# Substitutions in an antibody Fv against the thioesterase YigI

The surface this antibody covers on YigI, a bacterial medium/long-chain acyl-CoA thioesterase, centres on a charge-rich helix near the N-terminus. It extends to the preceding loop, a neighbouring strand and a spot near the C-terminus.

Target sequence: MIVSDADYELKVRSSFDKQNLMKTLGAQLVAVGPGTCEIELPFSSSLGQQHGFLHAGATTSIADSAAGYAAYTLTPKGSSVLTTELKINLLSPAQGERFFARAEVLKAGKTLTVVTSKVFAVQKGQEKLCAFLTASIMTVPHAETI

Starting Fv: VH: QVQLQESGPGLVKPSETLSLTCTVSGGSISGGRYDWGWIRQPPGKGLEWIGSIYYDGSTYYNPSLKSRVTISVDTSKNQFSLKMNSMTAADTAVYYCARVIRFRRPRYNGPKIVIIDYWGQGTLVTVSS VL: QSALTQPPSVSGAPGQRVAISCTGSSALIGEEYSVHWYQQLPRTAPKLLIYGNNKRRSGVPDRFSGSQSGTSASLVITGLQPEDEADYFCQSYDNSLRAVVFGTGTKVTVL

Folding the sequences together gives this model.
């Protein structure tokens, strides 16, 4: 992937630090690269569902955020991104000590970027794929200061 | 491209209050994406961070200056400001406004990382009677 | 208090390699993204050169590189050019004091 903003990591990390949902979940931005993003989420009982697995809402949230930021790495300076569509397949119970959402851009257009995001559950050093997300991400002008 | 420009008096009498303004162009303070800071440099010497104002309005100051410093934002003018009370000759310096990037270290929900990504051109403030 | 120490000056001839150290406590220098570097050309404002120990700001030539090991960080300039003559500052953040900390500064002289 070729970036148009060589300072893409600075903008992504600043944006992530200000995202209140990721703070509420306790998620951390582990890695950022051209068209890629990895978010880690430590398990907490407050994020669990009634059987002790990670709630699907938390799984979806880290997968979507990773997808959005993967797309954001490829956008020009002065632009932002919005998710317009996502679909997640919950492939197995999200049981583990921590979780990773790993997103990769499949195709970046001028206005539409298609991204995949995979969520892995980690238990005793072993990773298992527990969710798969596809997303459509729209590039928009950053309109805050016009 | 974001640009920052300091404005204010170049001369301040001892014991008086310094008031500087930084005008931001090519971007918006109200966007909530960045934080804003002030740094100073006595002539021929090193850099000293004065303080920062975060996107949520929180302020953080150099502990050695905290009692004399106030940083504020005027979003309607796309400006942020520095007030420093009780100026002395030791406060003579070039004063820089700056855009600040802040985020947490990747592996842990722990220490913040703070980077100064754009600086104003600087304005010399001399404290003299 | 400043806790980041740099040599006051280093020098080299055009084409040579110079290295600038930045040493501090484990609270300031220890892991990824700890140390950032600024170049201040004569009579100008500083500008961000390297961030997160080793990542070059856009427009910064490849002859500038950064690294970190233990409680020390290093800025290396290879292929030294006359325009590299400047002051260089490292910078980190003290989380206990909630304070930005600059290094003492290093003047690079091109002979």
């Amino acid at each position: 992937m070729i970036v148009s903003d060589a300072d893409y990591e600075l903008k992504v990390r600043s944006s992530f630090d200000k995202q209140n949902l990721m703070k509420t979940l306790g998620a951390q931005l582990v890695a950022v690269g051209p068209g890629t993003c990895e978010i880690e989420l430590p398990f907490s009982s407050s994020l669990g569902q009634q059987h002790g697995f990670l709630h699907a809402g938390a799984t979806t949230s880290i997968a979507d955020s990773a997808a959005g930021y993967a797309a954001y790495t490829l956008t020009p300076k002065g632009s932002s991104v919005l998710t317009t569509e996502l679909k997640i397949n919950l492939l197995s119970p999200a049981q583990g000590e921590r979780f990773f959402a790993r997103a990769e851009v499949l195709k970046a257009g001028k206005t539409l970027t298609v991204v995949t995001s995979k969520v892995f559950a980690v238990q005793k050093g072993q990773e298992k794929l527990c969710a798969f997300l596809t997303a459509s991400i729209m590039t928009v002008p950053h309109a805050e200061t016009i | 491209q974001v640009q920052l420009q300091e404005s204010g008096p170049g001369l301040v009498k001892p014991s008086e209050t310094l008031s500087l303004t930084c005008t931001v162009s090519g971007g918006s303070i109200s966007g909530g994406r960045y934080d804003w800071g002030w740094i100073r440099q006595p002539p021929g010497k090193g850099l000293e961070w004065i303080g920062s104002i975060y996107y949520d309005g929180s302020t953080y100051y150099n502990p050695s200056l905290k009692s004399r410093v106030t940083i504020s934002v005027d979003t309607s003018k796309n400006q942020f400001s520095l007030k420093m009370n009780s100026m002395t000759a030791a406060d003579t310096a070039v004063y820089y406004c700056a855009r600040v990037i802040r985020f947490r270290r990747p592996r842990y929900n722990g220490p913040k990382i703070v980077i100064i990504d754009y600086w104003g051109q600087g304005t010399l403030v001399t404290v003299s009677s | 208090q400043s806790a980041l120490t740099q040599p006051p000056s280093v020098s080299g001839a055009p084409g040579q390699r110079v290295a600038i150290s930045c040493t501090g406590s484990s609270a300031l220098i220890g892991e990824e993204y700890s140390v950032h570097w600024y170049q201040q050309l004569p009579r100008t404002a500083p500008k961000l050169l390297i961030y997160g120990n080793n990542k070059r700001r856009s427009g910064v030539p490849d002859r500038f590189s950064g690294s970190q090991s233990g409680t020390s960080a290093s800025l290396v300039i290879t292929g030294l050019q006359p325009e590299d003559e400047a002051d260089y500052f490292c910078q980190s953040y003290d989380n206990s004091l909630r304070a930005v900390v600059f290094g003492t500064g290093t003047k690079v002289t091109v002979l």

HC and LC denote the heavy and light chains, each numbered sequentially; residues without either label belong to the target. All structures and outcomes here come from computation, not from an assay. Each mutant is built on and compared with the parent sequence, meaning the best design so far.

## HC R to Y at position 33

HC R33, in CDR-H1, hydrogen-bonds to K18 through its backbone and to H142, which it also lies against. With Y here, interaction with the target is predicted to be favoured, and the mutant becomes the parent sequence.

The ring settles among S15, Y72, S80 and H142, and its backbone bonds to S14. HC Y55 lets go of the target, but K18 gains HC Y54 and a salt bridge with HC D35. A neutral aromatic probably fits this patch better than a flexible cation.

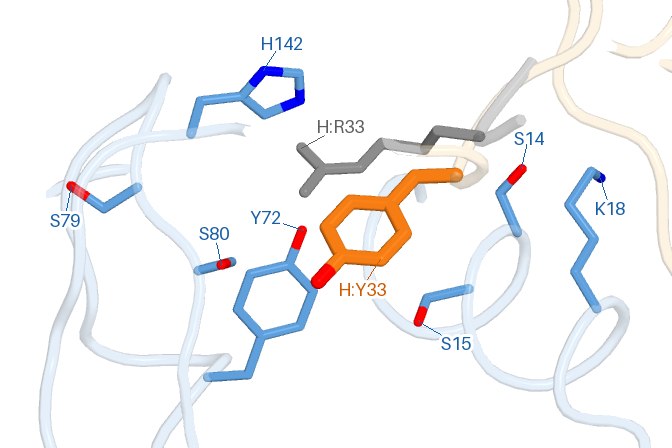
HC R to Y at position 33 near S15, Y72, S80 and H142, with the old side chain gray, the new one orange and target residues blue. The close-ups each come from a single predicted structure, whose polar contacts are dashed; the text follows the consensus of the predictions, so the two can differ.

## HC Y to E at position 54

HC Y54, in CDR-H2, rests against K18. Substituting E renders the binder less potent in the prediction.

Although an acid could pair with lysine, HC E54 finds no lasting contact. The ring's broad face seems more useful here than an opposite charge.

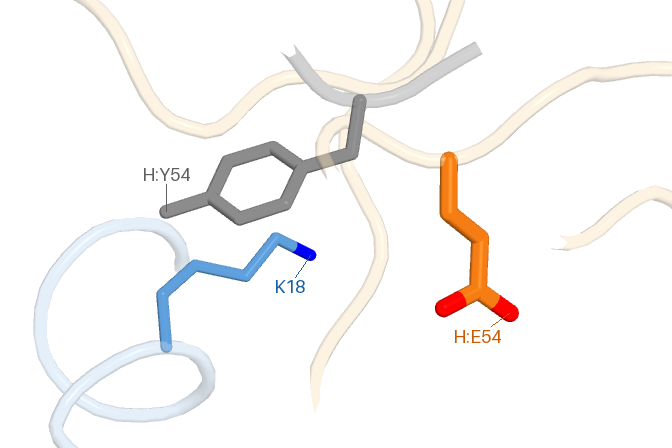
HC Y to E at position 54, with K18.

## HC G to E at position 32

HC G32 only grazes K18. The E mutant is predicted to outperform the parent sequence and replaces it.

HC E32 lies against H142 and bonds to it through the backbone. This added hold may outweigh the contact HC Y33 loses with Y72.

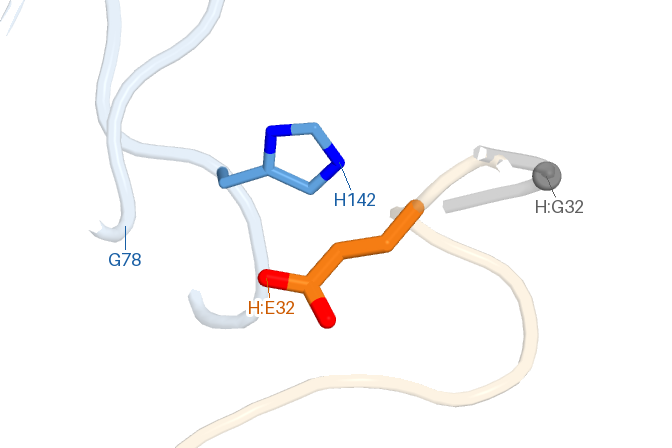
HC G to E at position 32 near G78 and H142, with the old binder laid onto the new pose.

## HC G to F at position 31 and E to G at position 32

Both old residues make backbone hydrogen bonds to H142, and HC E32 also leans on it. Under this pair of substitutions, modelled interaction is strongly favoured, giving a new parent sequence.

HC F31 nestles against S80, A143 and E144, while HC S28 pairs backbone to backbone with E144. HC Y33 regains Y72 and bonds to S80. Since position 32 has simply reverted, only HC F31 separates this design from the first mutant, so it earns the credit, probably by anchoring the C-terminal segment.

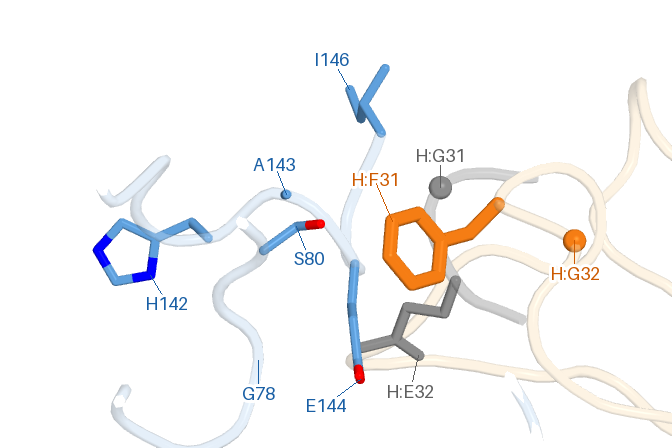
HC G to F at position 31 and E to G at position 32, near S80, H142, A143 and E144.

## HC Y to Q at position 33

HC Y33 contacts S15 and Y72 and hydrogen-bonds to S14 and S80. Q renders the binder much less potent in the model.

HC Q33 bonds to Y72 and the K11 backbone, but loses S80, and HC S28 and HC Y34 lose their bonds to E144. New polar contacts apparently cannot replace the ring.

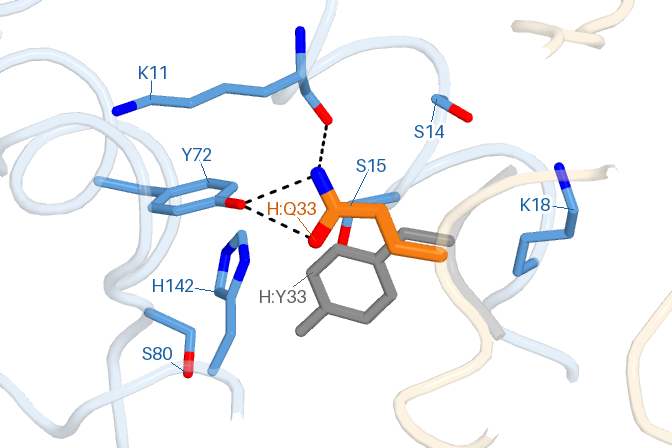
HC Y to Q at position 33, among K11, S14, S15, Y72 and S80.

## HC S to V at position 28

HC S28 pairs with the E144 backbone and touches T145. The V mutant is predicted to match the parent sequence, which is retained.

Valine keeps the pairing and lies along E144, T145 and I146. The main chain, common to both residues, probably does the useful work.

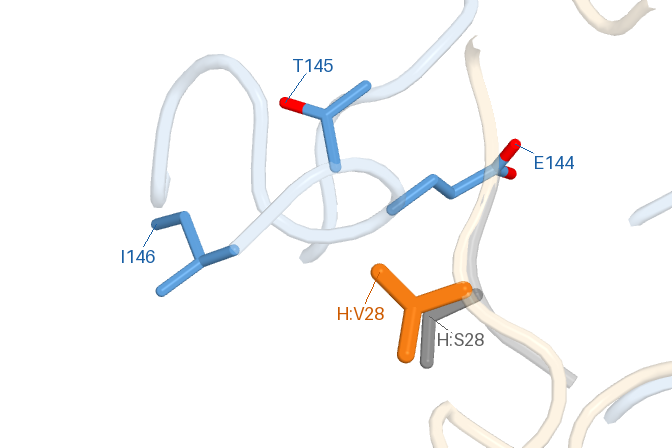
HC S to V at position 28, beside E144, T145 and I146.

## HC F to Y at position 31

HC F31 sits against S80, A143 and E144. With Y, interaction is predicted to be strongly disfavoured.

HC Y31 bonds to S80 but loses contact with E144, and the distant salt bridge between LC K55 and E9 disappears. Accommodating the hydroxyl may displace the ring and shift the binder.

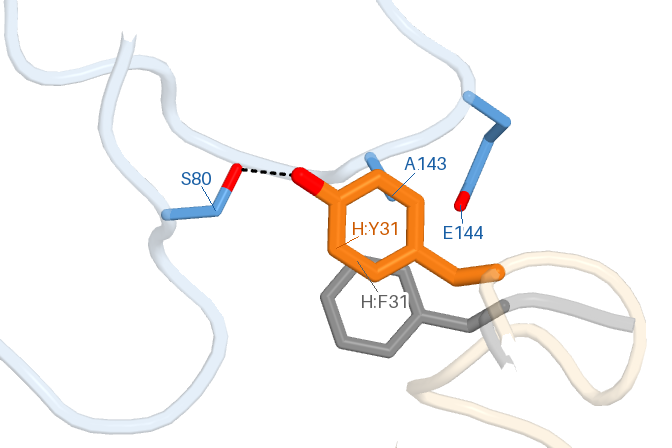
HC F to Y at position 31, with S80, A143 and E144.

## HC I to A at position 101

HC I101, in CDR-H3, presses against L10 and S14. Substituting A leaves the binder far less potent by prediction.

Alanine scarcely reaches either residue, likely leaving a gap where isoleucine buries hydrophobic surface.

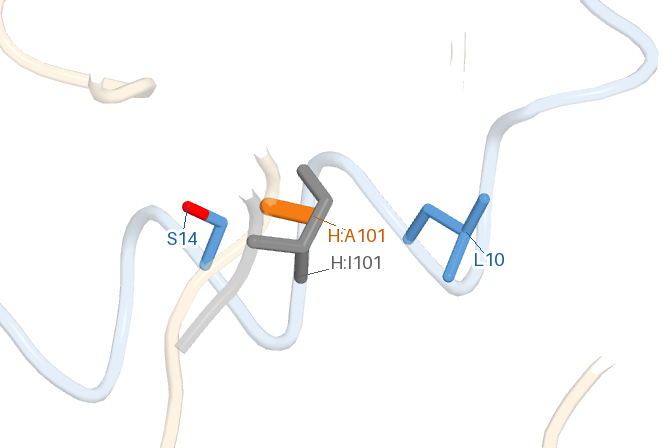
HC I to A at position 101, facing L10 and S14.

## HC R to A at position 102

HC R102 forms a salt bridge with D17 but lies near the positive K18. The A mutant is computed to be about level with the parent sequence, which stays.

Alanine only brushes the helix. Attraction to D17 and repulsion from K18 may roughly cancel, making arginine dispensable.

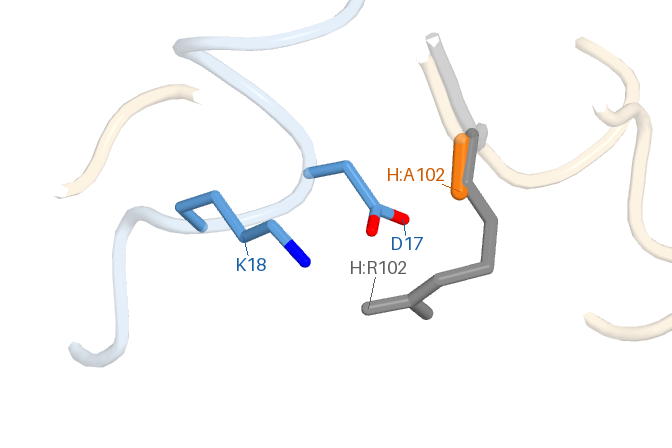
HC R to A at position 102, near D17 and K18.

## LC Y to N at position 33

LC Y33, in CDR-L1, lies against E9 and hydrogen-bonds to E9 and R13. Under this substitution, predicted interaction is disfavoured.

LC N33 keeps no stable contact. Asparagine can form hydrogen bonds, but probably lacks tyrosine's reach and shape.

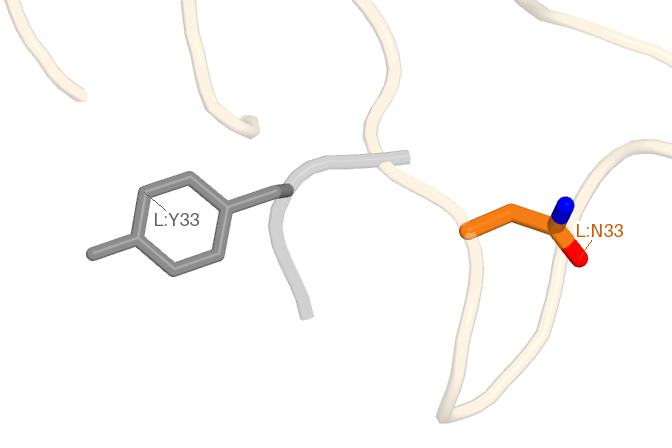
LC Y to N at position 33, with the old binder laid onto the new pose and no target residue close enough to draw.

## HC R to P at position 102 and LC Y to F at position 33

HC R102 pairs with D17, while LC Y33 bonds to E9 and R13. Together, the substitutions render the binder much less potent in the model.

Proline hardly meets the helix, and LC F33 touches E9 and R13 without hydrogen bonds. Proline may strain CDR-H3, or the missing hydroxyl may matter; this mutant cannot separate them.

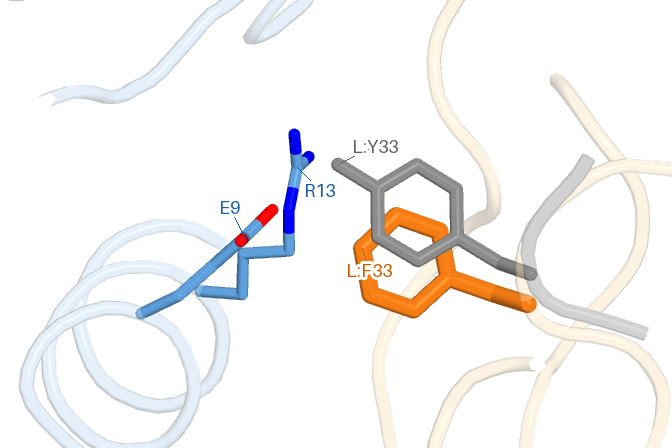
LC Y to F at position 33, beside E9 and R13.

## HC Y to W at position 118

HC Y118, at the base of CDR-H3, has only marginal contact with K77. The W mutant is predicted to underperform the parent sequence by a wide margin.

Tryptophan finds no steady partner, which hardly explains the drop. Elsewhere, HC D35 loses K18, and HC Y34 and HC I101 lose S14, suggesting that the larger ring disturbs the loops indirectly.

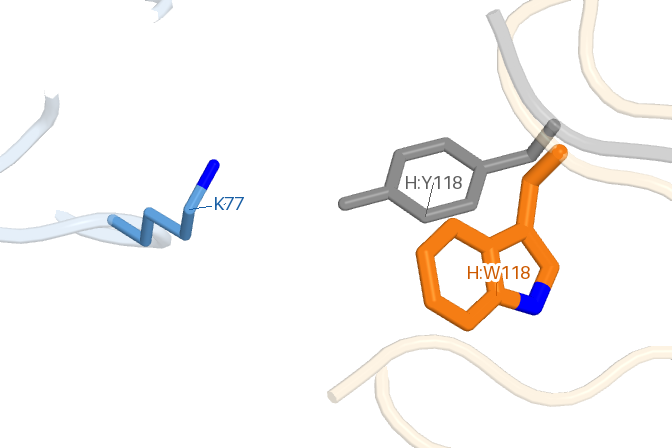
HC Y to W at position 118, with K77.

## LC R to E at position 56

LC R56, in CDR-L2, just skims D7. With E, interaction is expected to be essentially unaffected, and the parent sequence stands.

Glutamate is equally peripheral, which probably explains why reversing the charge matters so little.

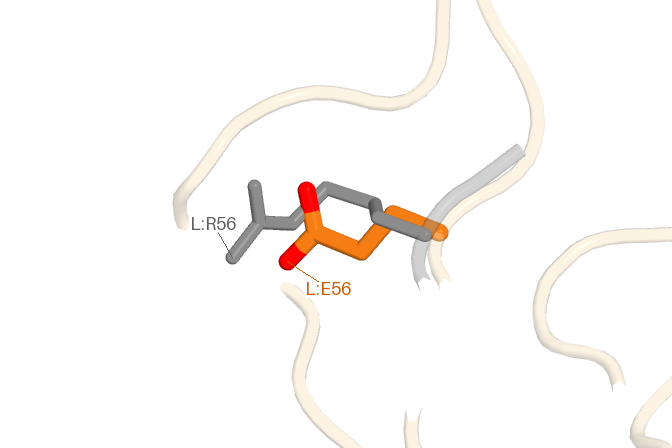
LC R to E at position 56, with no target residue close enough to draw.

## HC Y to R at position 54

HC Y54 still lies against K18. R renders the binder far less potent in the prediction.

Arginine keeps the contact but places a positive charge beside lysine. With E also disfavoured earlier, a neutral ring seems to suit K18 better than either charge.

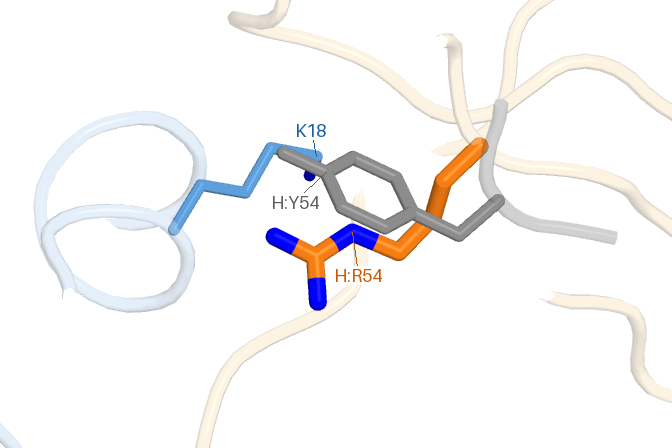
HC Y to R at position 54, next to K18.

## HC Y to F at position 33 and LC Y to R at position 33

HC Y33 contacts S15 and Y72 and bonds to S14 and S80; LC Y33 holds E9 and R13. This mutant is predicted to fall well short of the parent sequence.

HC F33 keeps those contacts except the S80 bond, while LC R33 has no lasting partner. Either loss could contribute, and neither substitution is tested alone.

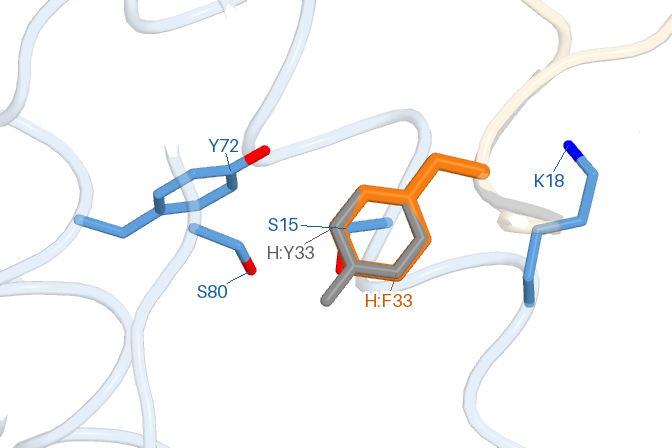
HC Y to F at position 33, among S15, K18, Y72 and S80.

## HC I to Q at position 101 and R to P at position 102

HC I101 covers L10 and S14, and HC R102 pairs with D17. Under these substitutions, interaction is predicted to be heavily disfavoured.

The mutant cannot be placed reliably on the target, so its contacts are unknown. A polar group against L10, a backbone constrained by proline, or both could be responsible.

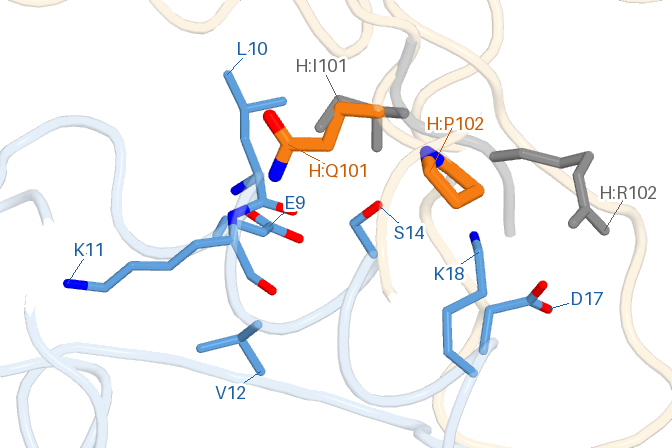
HC I to Q at position 101 and R to P at position 102, laid onto the earlier design's pose near L10, S14, D17 and K18.

## HC R to L at position 102

HC R102 bridges to D17 with K18 close by. L leaves the binder neither more nor less potent in the model, so the parent sequence remains.

Leucine makes only glancing contact with S14 and D17. As with alanine, losing the salt bridge appears to cost little.

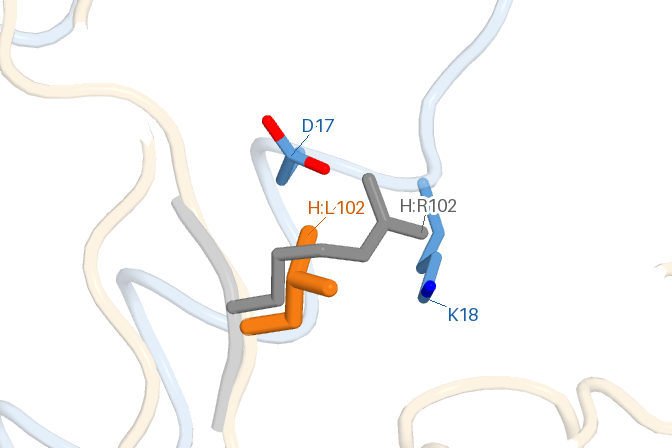
HC R to L at position 102, near D17 and K18.

## The resulting design

The best design is the fourth mutant, predicted to bind far better than the start, with a confidently modelled interface. It carries HC G to F at position 31 and HC R to Y at position 33.

Final Fv: VH: QVQLQESGPGLVKPSETLSLTCTVSGGSISFGYYDWGWIRQPPGKGLEWIGSIYYDGSTYYNPSLKSRVTISVDTSKNQFSLKMNSMTAADTAVYYCARVIRFRRPRYNGPKIVIIDYWGQGTLVTVSS VL: QSALTQPPSVSGAPGQRVAISCTGSSALIGEEYSVHWYQQLPRTAPKLLIYGNNKRRSGVPDRFSGSQSGTSASLVITGLQPEDEADYFCQSYDNSLRAVVFGTGTKVTVL

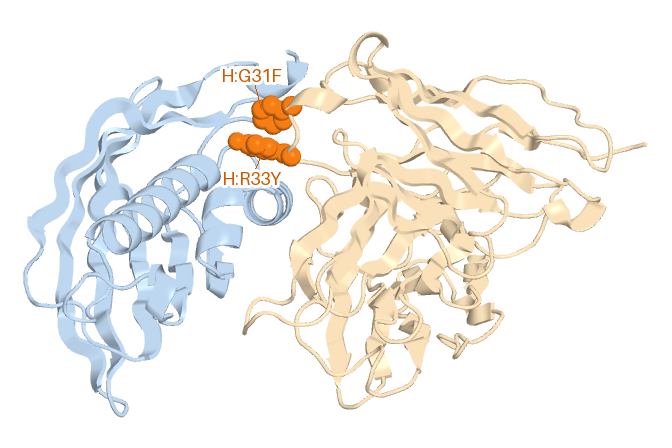
The final complex, with the target pale blue, the binder pale orange and side chains that differ from the start as orange spheres.

## What YigI wants from a binder

The predictions favour aromatic rings in CDR-H1: F at HC 31 against S80, A143 and E144, and Y at HC 33 against S15, Y72 and S80. Along the helix, they favour the hydrophobic bulk of HC I101 over L10, HC Y54 against K18, and LC Y33 reaching E9 and R13. Salt bridges from HC D35 to K18, HC R99 to E144, LC K55 to E9 and LC R57 to D7 support the modelled interface, though none is tested directly.

HC 28 tolerates V, HC 102 tolerates A or L, and LC 56 tolerates E, all without predicted gain. The predictions argue against a hydroxyl on the HC 31 ring, smaller polar residues at either position 33, charge at HC 54, shrinking HC 101 and enlarging HC 118. Proline at HC 102 is suspect, although it appears only alongside other substitutions.